Researcher: The surface to be covered is on the DUF1508 domain-containing protein from Bordetella hinzii, and the binder is an antibody Fv, a VH paired with a VL. Residues are numbered sequentially along each chain shown, not by an antibody scheme.

Target sequence: MPASTAVIPDRQESIMASWFELRRDGSGRYHFVLKDRHGETILTSNAYPSAAAAQAGIAAVQAHCTDGTCYLKEATGDGRCYFTLLQSDGKPIASSEVYGNEAARALAIQSLKDSGTTQDIRPAPAPAAARQTAVAMPAAAV

Starting VH and VL: VH: QVQLQESGPGLVAPSQSLSITCTVSGFSLTYPVDNWVRQPPGKGLEWLGMINVLGTTRYNSALKSRLSISKDNSKSQVFLKMNSLHTDDTARYYCARRKKNYLAYWGQGTTVTVSS VL: DIVLTQSPASLSASVGETVTITCRASGNLDDDLAWYQQKQGKSPQLLVYYADKLADGVPSRFSGSGSGTQYSLKINSLQPDDFGSYYCQHFDTLYTFGGGTKLEIK

The two are predicted to dock like this:
Amino acid sequence: MPASTAVIPDRQESIMASWFELRRDGSGRYHFVLKDRHGETILTSNAYPSAAAAQAGIAAVQAHCTDGTCYLKEATGDGRCYFTLLQSDGKPIASSEVYGNEAARALAIQSLKDSGTTQDIRPAPAPAAARQTAVAMPAAAV
Amino acid sequence: QVQLQESGPGLVAPSQSLSITCTVSGFSLTYPVDNWVRQPPGKGLEWLGMINVLGTTRYNSALKSRLSISKDNSKSQVFLKMNSLHTDDTARYYCARRKKNYLAYWGQGTTVTVSS
Amino acid sequence: DIVLTQSPASLSASVGETVTITCRASGNLDDDLAWYQQKQGKSPQLLVYYADKLADGVPSRFSGSGSGTQYSLKINSLQPDDFGSYYCQHFDTLYTFGGGTKLEIK
């Protein structure tokens, strides 16, 4: 529909459609998620011992997500589908969530190819209940 | 370099069980997923099954009831067991290690003959 | 479950000729198709991965092509060392091999 010259979107508008969230869990470890423009999770990383390691994982996704040879299609023991994104040398970067069938996995792979180069990295908001707890379960972190 | 070496019984009687060991040596290149493939004399390749680093297995559906794959990571060994042997289980048996989606590393294979 | 059908099952050719071997799939492979060469008495060796990528050390006279359900391996200017069997292979959760193509000297 919009063939008008005024609607050729700035590449900045398209890039802002997806983002990484850098998250810290209660044990002090880090992971990231990639979100699409609707806020749905495309990819969830494993845990890392530091923010710097998690950020290196994000960079690895950004560098490899457009390369189809870096996608390993897998199944759980019960036959549900997922994928693992690999570096060029075959070392794993991150595994996807589990999907009910190959078609859903294929859509998720395409979504990661379309979205994974985003440079938008955000801290995740704290959960509302955990954000205000003065007695903080992390008191054991001393 | 990754090297794989199969060791098996050579000759086995029908109705008995086959056990083959694959010993993997060399540097670890990737997240190891090891596979068993067989080839009857003059025939094509038939994938039997695989095992990943966590011990999760997948098998050829036609053979699943007779197959068991296990591993000992401390010894860098992968094991194939096949029960209830028939003469048409005579084949060269290979272990192979995956790189990405492809079987990049193969052993030389070991011939198993099922005969009375 | 994907079924791979190779054709021809066997092929005779002379040194210097160009040959093409095909692999047809029962469903879309999304380019996850590999080709292996097996010389007499040897283990299979990877030639091509992801439909058209040459494995390290493979001469450029080998080429893979295709998409979807239809794939081909082309061997230009056959050499004596090229005679043997060729297999296509797909991986999606499980490995599937084609039935093979035996390439014999004429």

What does that surface look like, and how does the starting design sit on it?

Modeller: Its centre is a strand, Y71 to A75 on the target, where greasy L72 and small A75 alternate with charged K73 and E74. Around it lie G68 and T69, the loop from S88 to P92, and a helix carrying E102 and R105. On the VH side, Y31 rests on target P92, R58 on A75, and R98 on L72 while pairing with E74. K100 hydrogen-bonds to T69 and also touches L86; N101 bonds to the backbone of Y71. On the VL side, D32 pairs with K73 and D92 with R105, while Y50 covers G68 and T69, F91 lies on K73, and T93 on A75. Everything here, structures and binding effects alike, comes from a structure prediction model's scoring of the interface; nothing has been measured.

Researcher: Take VH N101→F/VL L29→D/VL D92→W first. What happens?

Modeller: This variant is predicted to be strongly deleterious, so the starting design remains the running best. There, VH N101 bonds to the Y71 backbone and touches L72, and VL D92 pairs with R105; VL L29 has no steady contact. The model finds no reliable placement for the variant, so no new contacts can be read. One likely factor is charge: tryptophan cannot replace the aspartate's salt bridge. The three mutations are not separated.

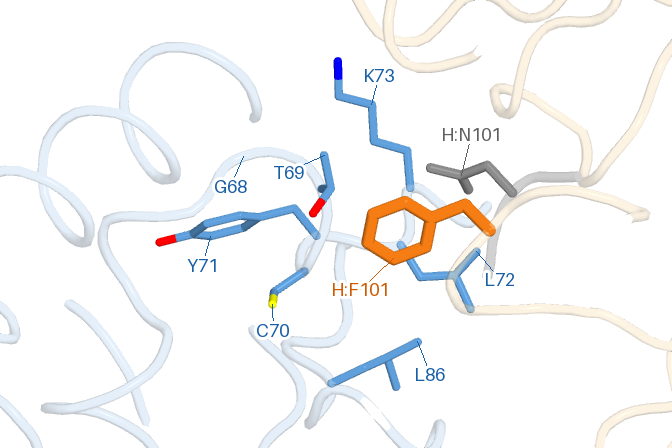
VH N101→F near target residues G68 to K73 and L86, with the old side chain in gray, the new one in orange and the target in blue. In every panel, a dashed line is a polar contact in that particular model; the text counts only contacts that most of the models share.

Researcher: And VH K100→R/VL Y50→H?

Modeller: Predicted to be neutral; the running best is kept as it was. In CDR-H3, R100 still touches T69 and bonds to its backbone, adding backbone bonds at Q87 and S88 but losing the contact with L86. In CDR-L2, H50 covers G68 and T69 just as Y50 did. Both swaps keep much of the original character, a long positive chain in one case and an aromatic ring in the other, which may be why little changes.

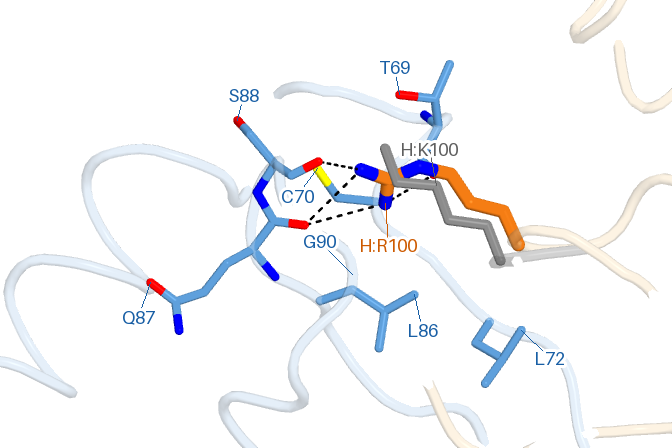
VH K100→R beside target residues T69, C70, L72, L86 to S88 and G90.

Researcher: What about VH T30→N/VL D32→Q/VL Y50→L?

Modeller: It is predicted to be strongly deleterious, and the running best stands. VL D32 had paired with K73 and VL Y50 had covered G68 and T69, while VH T30 only grazed G90. The variant has no dependable pose to compare. Glutamine is uncharged, so losing the attraction to K73 probably matters, but the other two mutations could contribute.

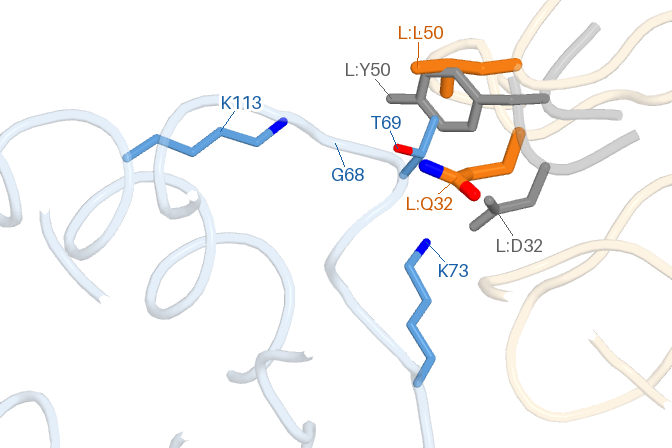
VL D32→Q and VL Y50→L, with target residues G68, T69, K73 and K113.

Researcher: Next, VH Y31→L/VH N101→D/VL D92→E. The last of these keeps its negative charge.

Modeller: Even so, the variant is predicted to be strongly deleterious, and nothing is carried forward. Before the change, Y31 in CDR-H1 rests on P92, N101 holds the Y71 backbone, and D92 pairs with R105. Afterwards the model does not settle on a trustworthy arrangement. Glutamate could in principle still attract R105, so the cause may lie in its extra length or in either VH mutation; the prediction cannot say which.

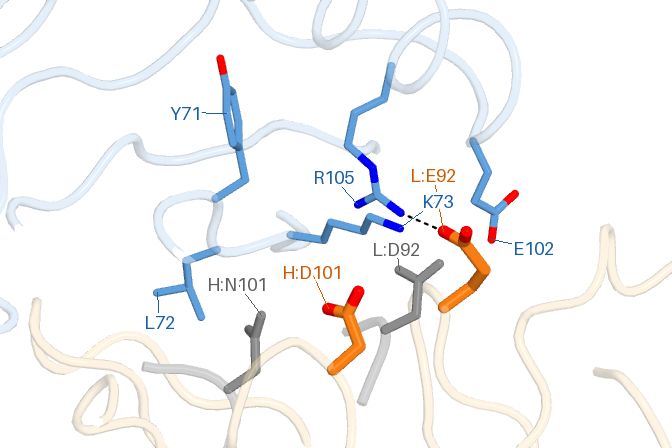
VH N101→D and VL D92→E around target residues Y71 to K73, E102 and R105.

Researcher: Then VH K100→T/VL Y50→S?

Modeller: Strongly deleterious, by prediction, so the running best does not move. These are the positions where arginine and histidine together were predicted to be neutral. Now both side chains shrink, and the variant gives no pose worth reading. Threonine is too short and uncharged to stand in for lysine, and serine has no ring to cover G68 and T69, so lost reach and lost surface are plausible reasons.

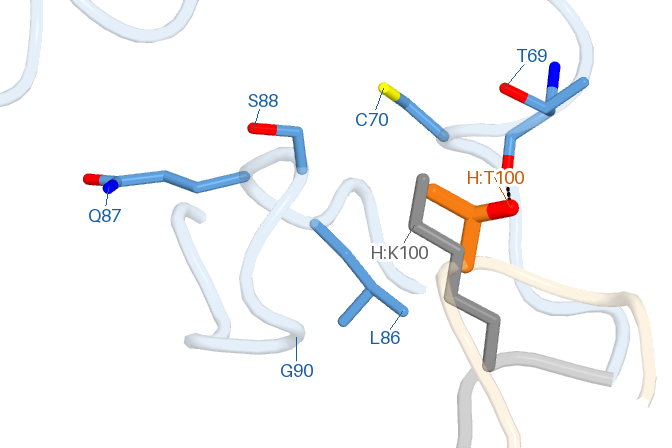
VH K100→T facing target residues T69, C70, L86 to S88 and G90.

Researcher: How does VH R98→L/VL Y50→R/VL D92→R fare?

Modeller: The prediction is again strongly deleterious, and the running best is retained. R98 in CDR-H3 had paired with E74 and D92 in CDR-L3 with R105. No firm placement emerges for the variant. The charge change at VL 92 offers a reasonable explanation, since it sets arginine against the target's own R105, though three mutations arrive together.

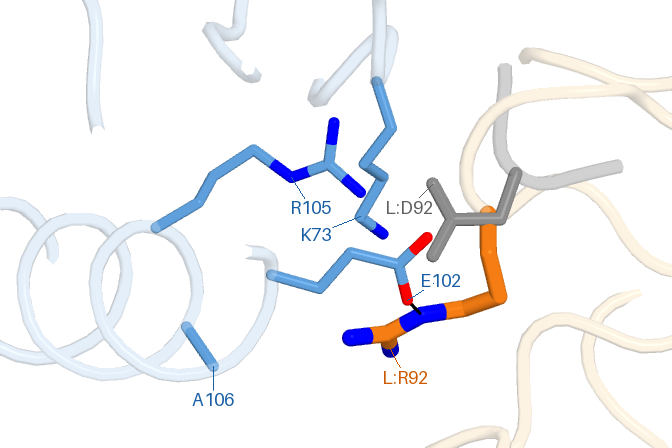
VL D92→R among target residues K73, E102, R105 and A106.

Researcher: And VH R58→S/VH N101→R?

Modeller: This variant is predicted to be strongly deleterious and is not kept. R58 in CDR-H2 had lain against A75, and N101 had bonded to the Y71 backbone beside L72. With the pose unresolved, neither replacement can be examined. Arginine is much bulkier than asparagine and may not fit that spot, but the loss of R58 could matter just as much.

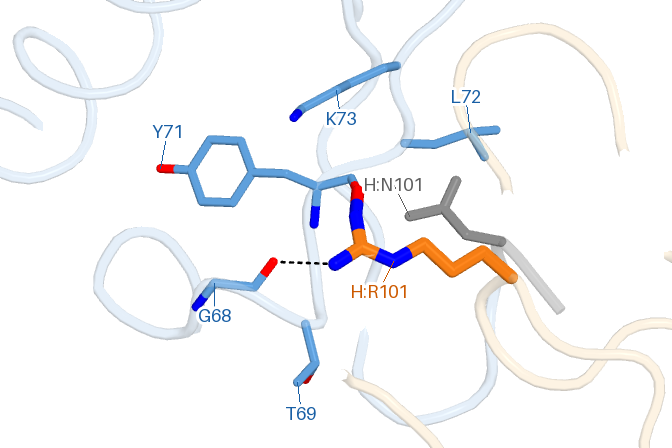
VH N101→R near target residues G68, T69 and Y71 to K73.

Researcher: Consider VH T30→S/VL T93→S.

Modeller: Predicted to be beneficial, so both serines are carried forward into the running best. VH S30 now hydrogen-bonds to D89, where T30 merely grazed G90. VL S93 forms a backbone-to-backbone bond with K73, touches E74, and bonds through its side chain to the backbone of A75. The whole pose shifts, at a price: VH R98 loses its salt bridge with E74, and VH K100 its bond to the T69 backbone. Serine is slightly smaller than threonine, which may allow a closer approach.

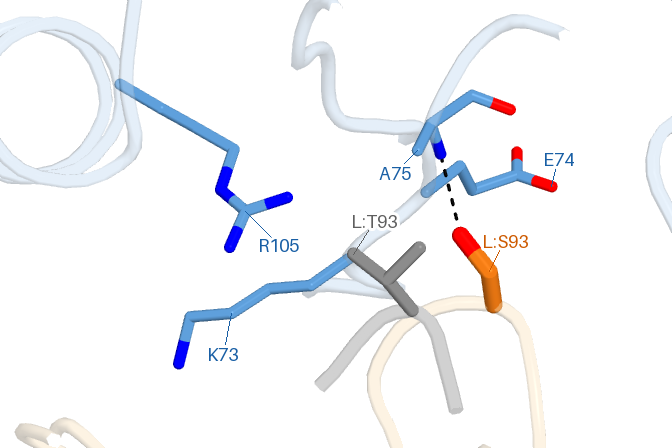
VL T93→S against target residues K73 to A75 and R105.

Researcher: On that new background, what does VH N52→I/VL K53→Y/VL F91→P do?

Modeller: It is predicted to be strongly deleterious, leaving the running best unchanged. VH 52 has no steady contact before or after, and VL 53 touches T69 either way. The visible difference is in CDR-L3: F91 had been lying on L72, whereas P91 only brushes K73, and S93 loses its backbone bond with K73. Losing a broad aromatic side chain from a greasy leucine is the likeliest reason.

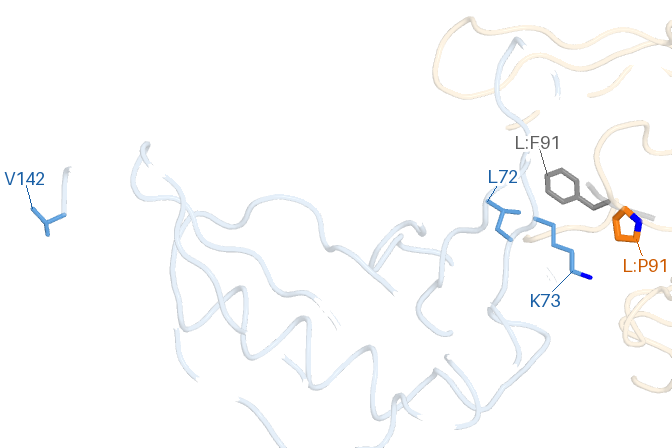
VL F91→P with target residues L72, K73 and V142.

Researcher: Now VH M50→F/VL K53→Q/VL S93→H.

Modeller: This one is predicted to be beneficial, and all three mutations join the running best. The contacts do not really explain it. VH 50 has no steady contact before or after, and VL Q53 gives up the touch on T69. VL H93 keeps the backbone bond with K73 and lies on E74 and A75, but no longer bonds to the A75 backbone. VH N101 also loses its bond to the Y71 backbone.

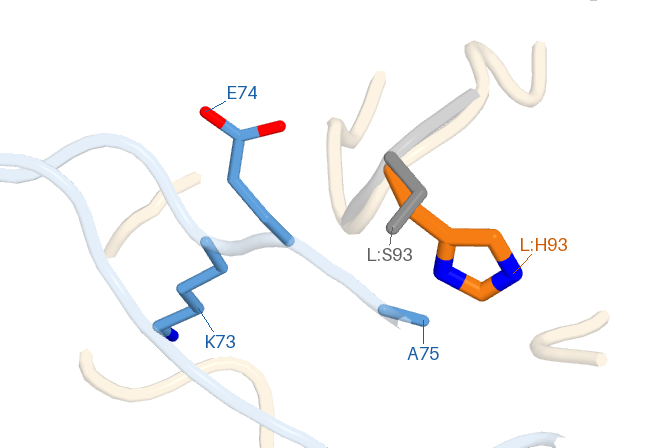
VL S93→H over target residues K73, E74 and A75.

Researcher: What if VL 93 returns to serine, as VH V33→I/VL H93→S?

Modeller: That is predicted to be strongly deleterious, so H93 stays in the running best. Here too the contacts fall short of an explanation: S93 still has its backbone bond with K73 and still touches E74 and A75, VH 33 contacts nothing steadily in either form, and VH N101 even regains its bond to the Y71 backbone. The pose does shift. Since V33→I came along, the result cannot be assigned to the serine.

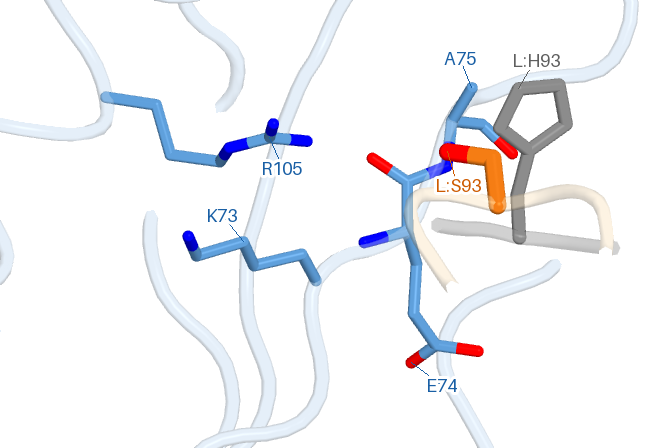
VL H93→S beside target residues K73 to A75 and R105.

Researcher: And VL D32→S/VL D92→S, two acids removed at once?

Modeller: The variant is predicted to be strongly deleterious, and both aspartates remain. In the running best, D32 now barely reaches K73, while D92 lies on K73 and pairs with R105, despite having the like-charged E102 nearby. The model gives no reliable pose for the double serine. Serine carries no charge, so the lost pairing with R105 is a sensible suspect, although D32 changed too.

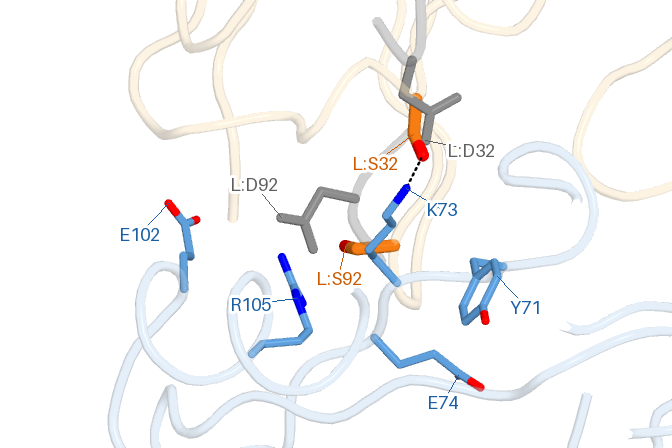
VL D32→S and VL D92→S near target residues Y71, K73, E74, E102 and R105.

Researcher: Next is VH Y31→S/VL Y50→L/VL F91→R.

Modeller: Strongly deleterious is the prediction, and the running best holds. VH Y31 had been covering K91, P92 and V142; S31 only skims the loop from G90 to P92. VL L50 still covers G68 and T69. VL R91 even gains a salt bridge with E74 and a bond to the K73 backbone while staying on L72, and VH N101 recovers its Y71 backbone bond. Those polar gains do not rescue the variant, perhaps because serine is too small to replace the tyrosine's surface.

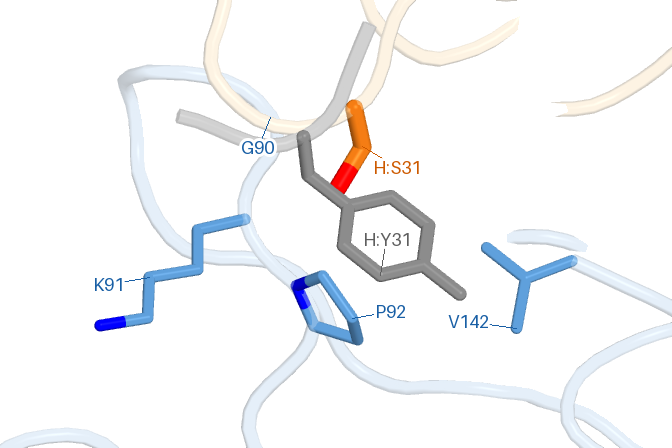
VH Y31→S at target residues G90, K91, P92 and V142.

Researcher: Then VH Y31→Q/VL Y49→R/VL H90→T?

Modeller: Predicted to be strongly deleterious; no change is kept. VH Y31 had covered K91, P92 and V142, and VL Y49, a framework residue, had rested on T69, while VL H90 had no steady contact. The variant's pose is too uncertain to interpret. Two aromatic rings disappear from the interface, which may well cost contact area, but their shares cannot be divided.

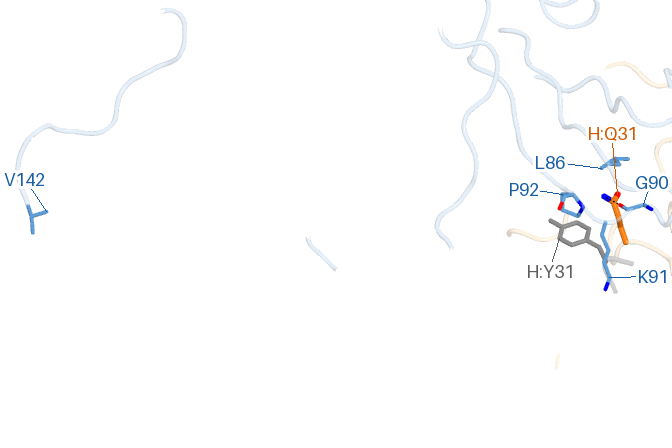
VH Y31→Q with target residues L86, G90 to P92 and V142.

Researcher: How about VL F91→Y/VL H93→T, where one ring replaces another?

Modeller: It is predicted to be strongly deleterious, and F91 and H93 are retained. Y91 loses steady contact with the target altogether, where F91 had lain on L72. T93 keeps only A75, giving up E74 and the backbone bond with K73, and the pose shifts. Tyrosine's added polar hydroxyl may suit the neighbourhood of L72 poorly, though the change at 93 could also drive the shift.

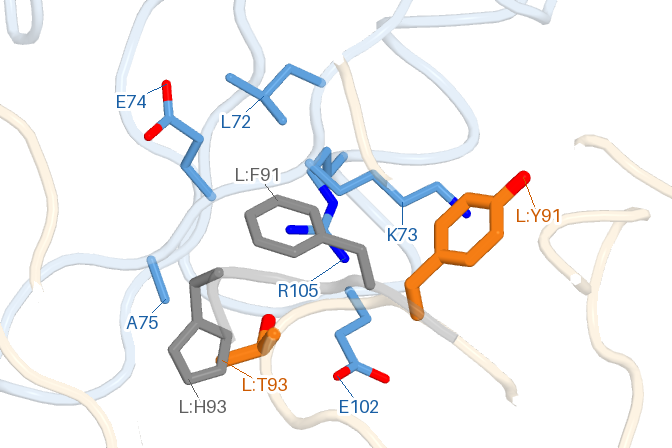
VL F91→Y and VL H93→T near target residues L72 to A75, E102 and R105.

Researcher: And VH K99→Y/VL D31→K?

Modeller: This variant is predicted to be beneficial, and both mutations are carried forward. In CDR-H3, Y99 settles on S88, which K99 barely met. Nearby, VH R98 gains a bond to the G90 backbone and N101 regains the one to the Y71 backbone. VL 31 has no steady contact as either residue. The larger aromatic side chain probably helps by covering more of the loop, but K31 is not tested separately.

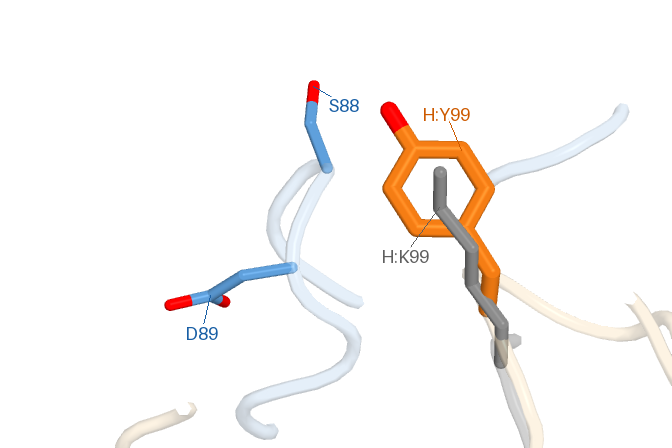
VH K99→Y against target residues S88 and D89.

Researcher: So where does the running best end up?

Modeller: It is this last variant, the best overall, with a large predicted improvement over the start and a confidently modelled interface. It carries VH T30→S/M50→F/K99→Y and VL D31→K/K53→Q/T93→H.

Final VH and VL: VH: QVQLQESGPGLVAPSQSLSITCTVSGFSLSYPVDNWVRQPPGKGLEWLGFINVLGTTRYNSALKSRLSISKDNSKSQVFLKMNSLHTDDTARYYCARRYKNYLAYWGQGTTVTVSS VL: DIVLTQSPASLSASVGETVTITCRASGNLDKDLAWYQQKQGKSPQLLVYYADQLADGVPSRFSGSGSGTQYSLKINSLQPDDFGSYYCQHFDHLYTFGGGTKLEIK

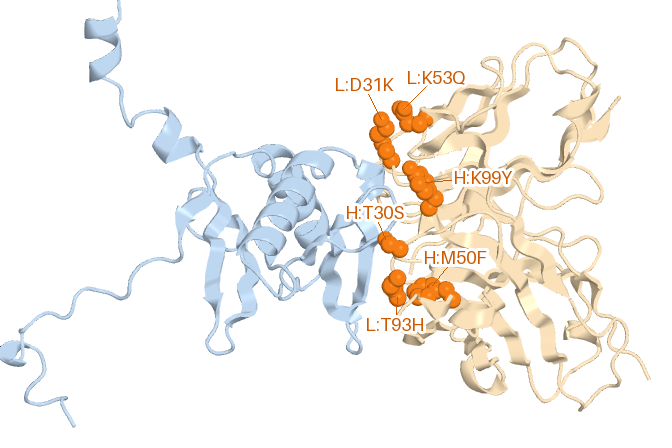
The whole final complex, with the target in pale blue, the binder in pale orange and the side chains that differ from the start as orange spheres.

Researcher: What, then, does this target want from a binder?

Modeller: The predictions favor aromatic cover at both ends of the site. VH Y31 suits K91 and P92; leucine, serine and glutamine there all appear in strongly deleterious variants. VH Y99 suits S88. VL Y50 covers G68 and T69, and histidine seems tolerated, while leucine, serine and arginine fare badly in company. VL 91 favors phenylalanine on L72; proline, arginine and even tyrosine come with losses.

Charge matters too. VL D92 faces R105, and no replacement tried there succeeds, glutamate included, so keeping aspartate is the safer choice. VH K100 wants a long, positive side chain: arginine passes, threonine does not. In the final model it pairs with D67, and VH R58 pairs with E74, so both are worth keeping.

VH N101 is best left as asparagine near the Y71 backbone, although one beneficial variant loses that bond. Small serine at VH 30 can reach D89. VL H93 works in the final setting, but serine also served earlier, so that preference depends on its surroundings. What to avoid is shrinking the aromatic contacts or placing positive charge opposite R105. Most mutations were tried in groups, so these are leanings for single positions, not proofs.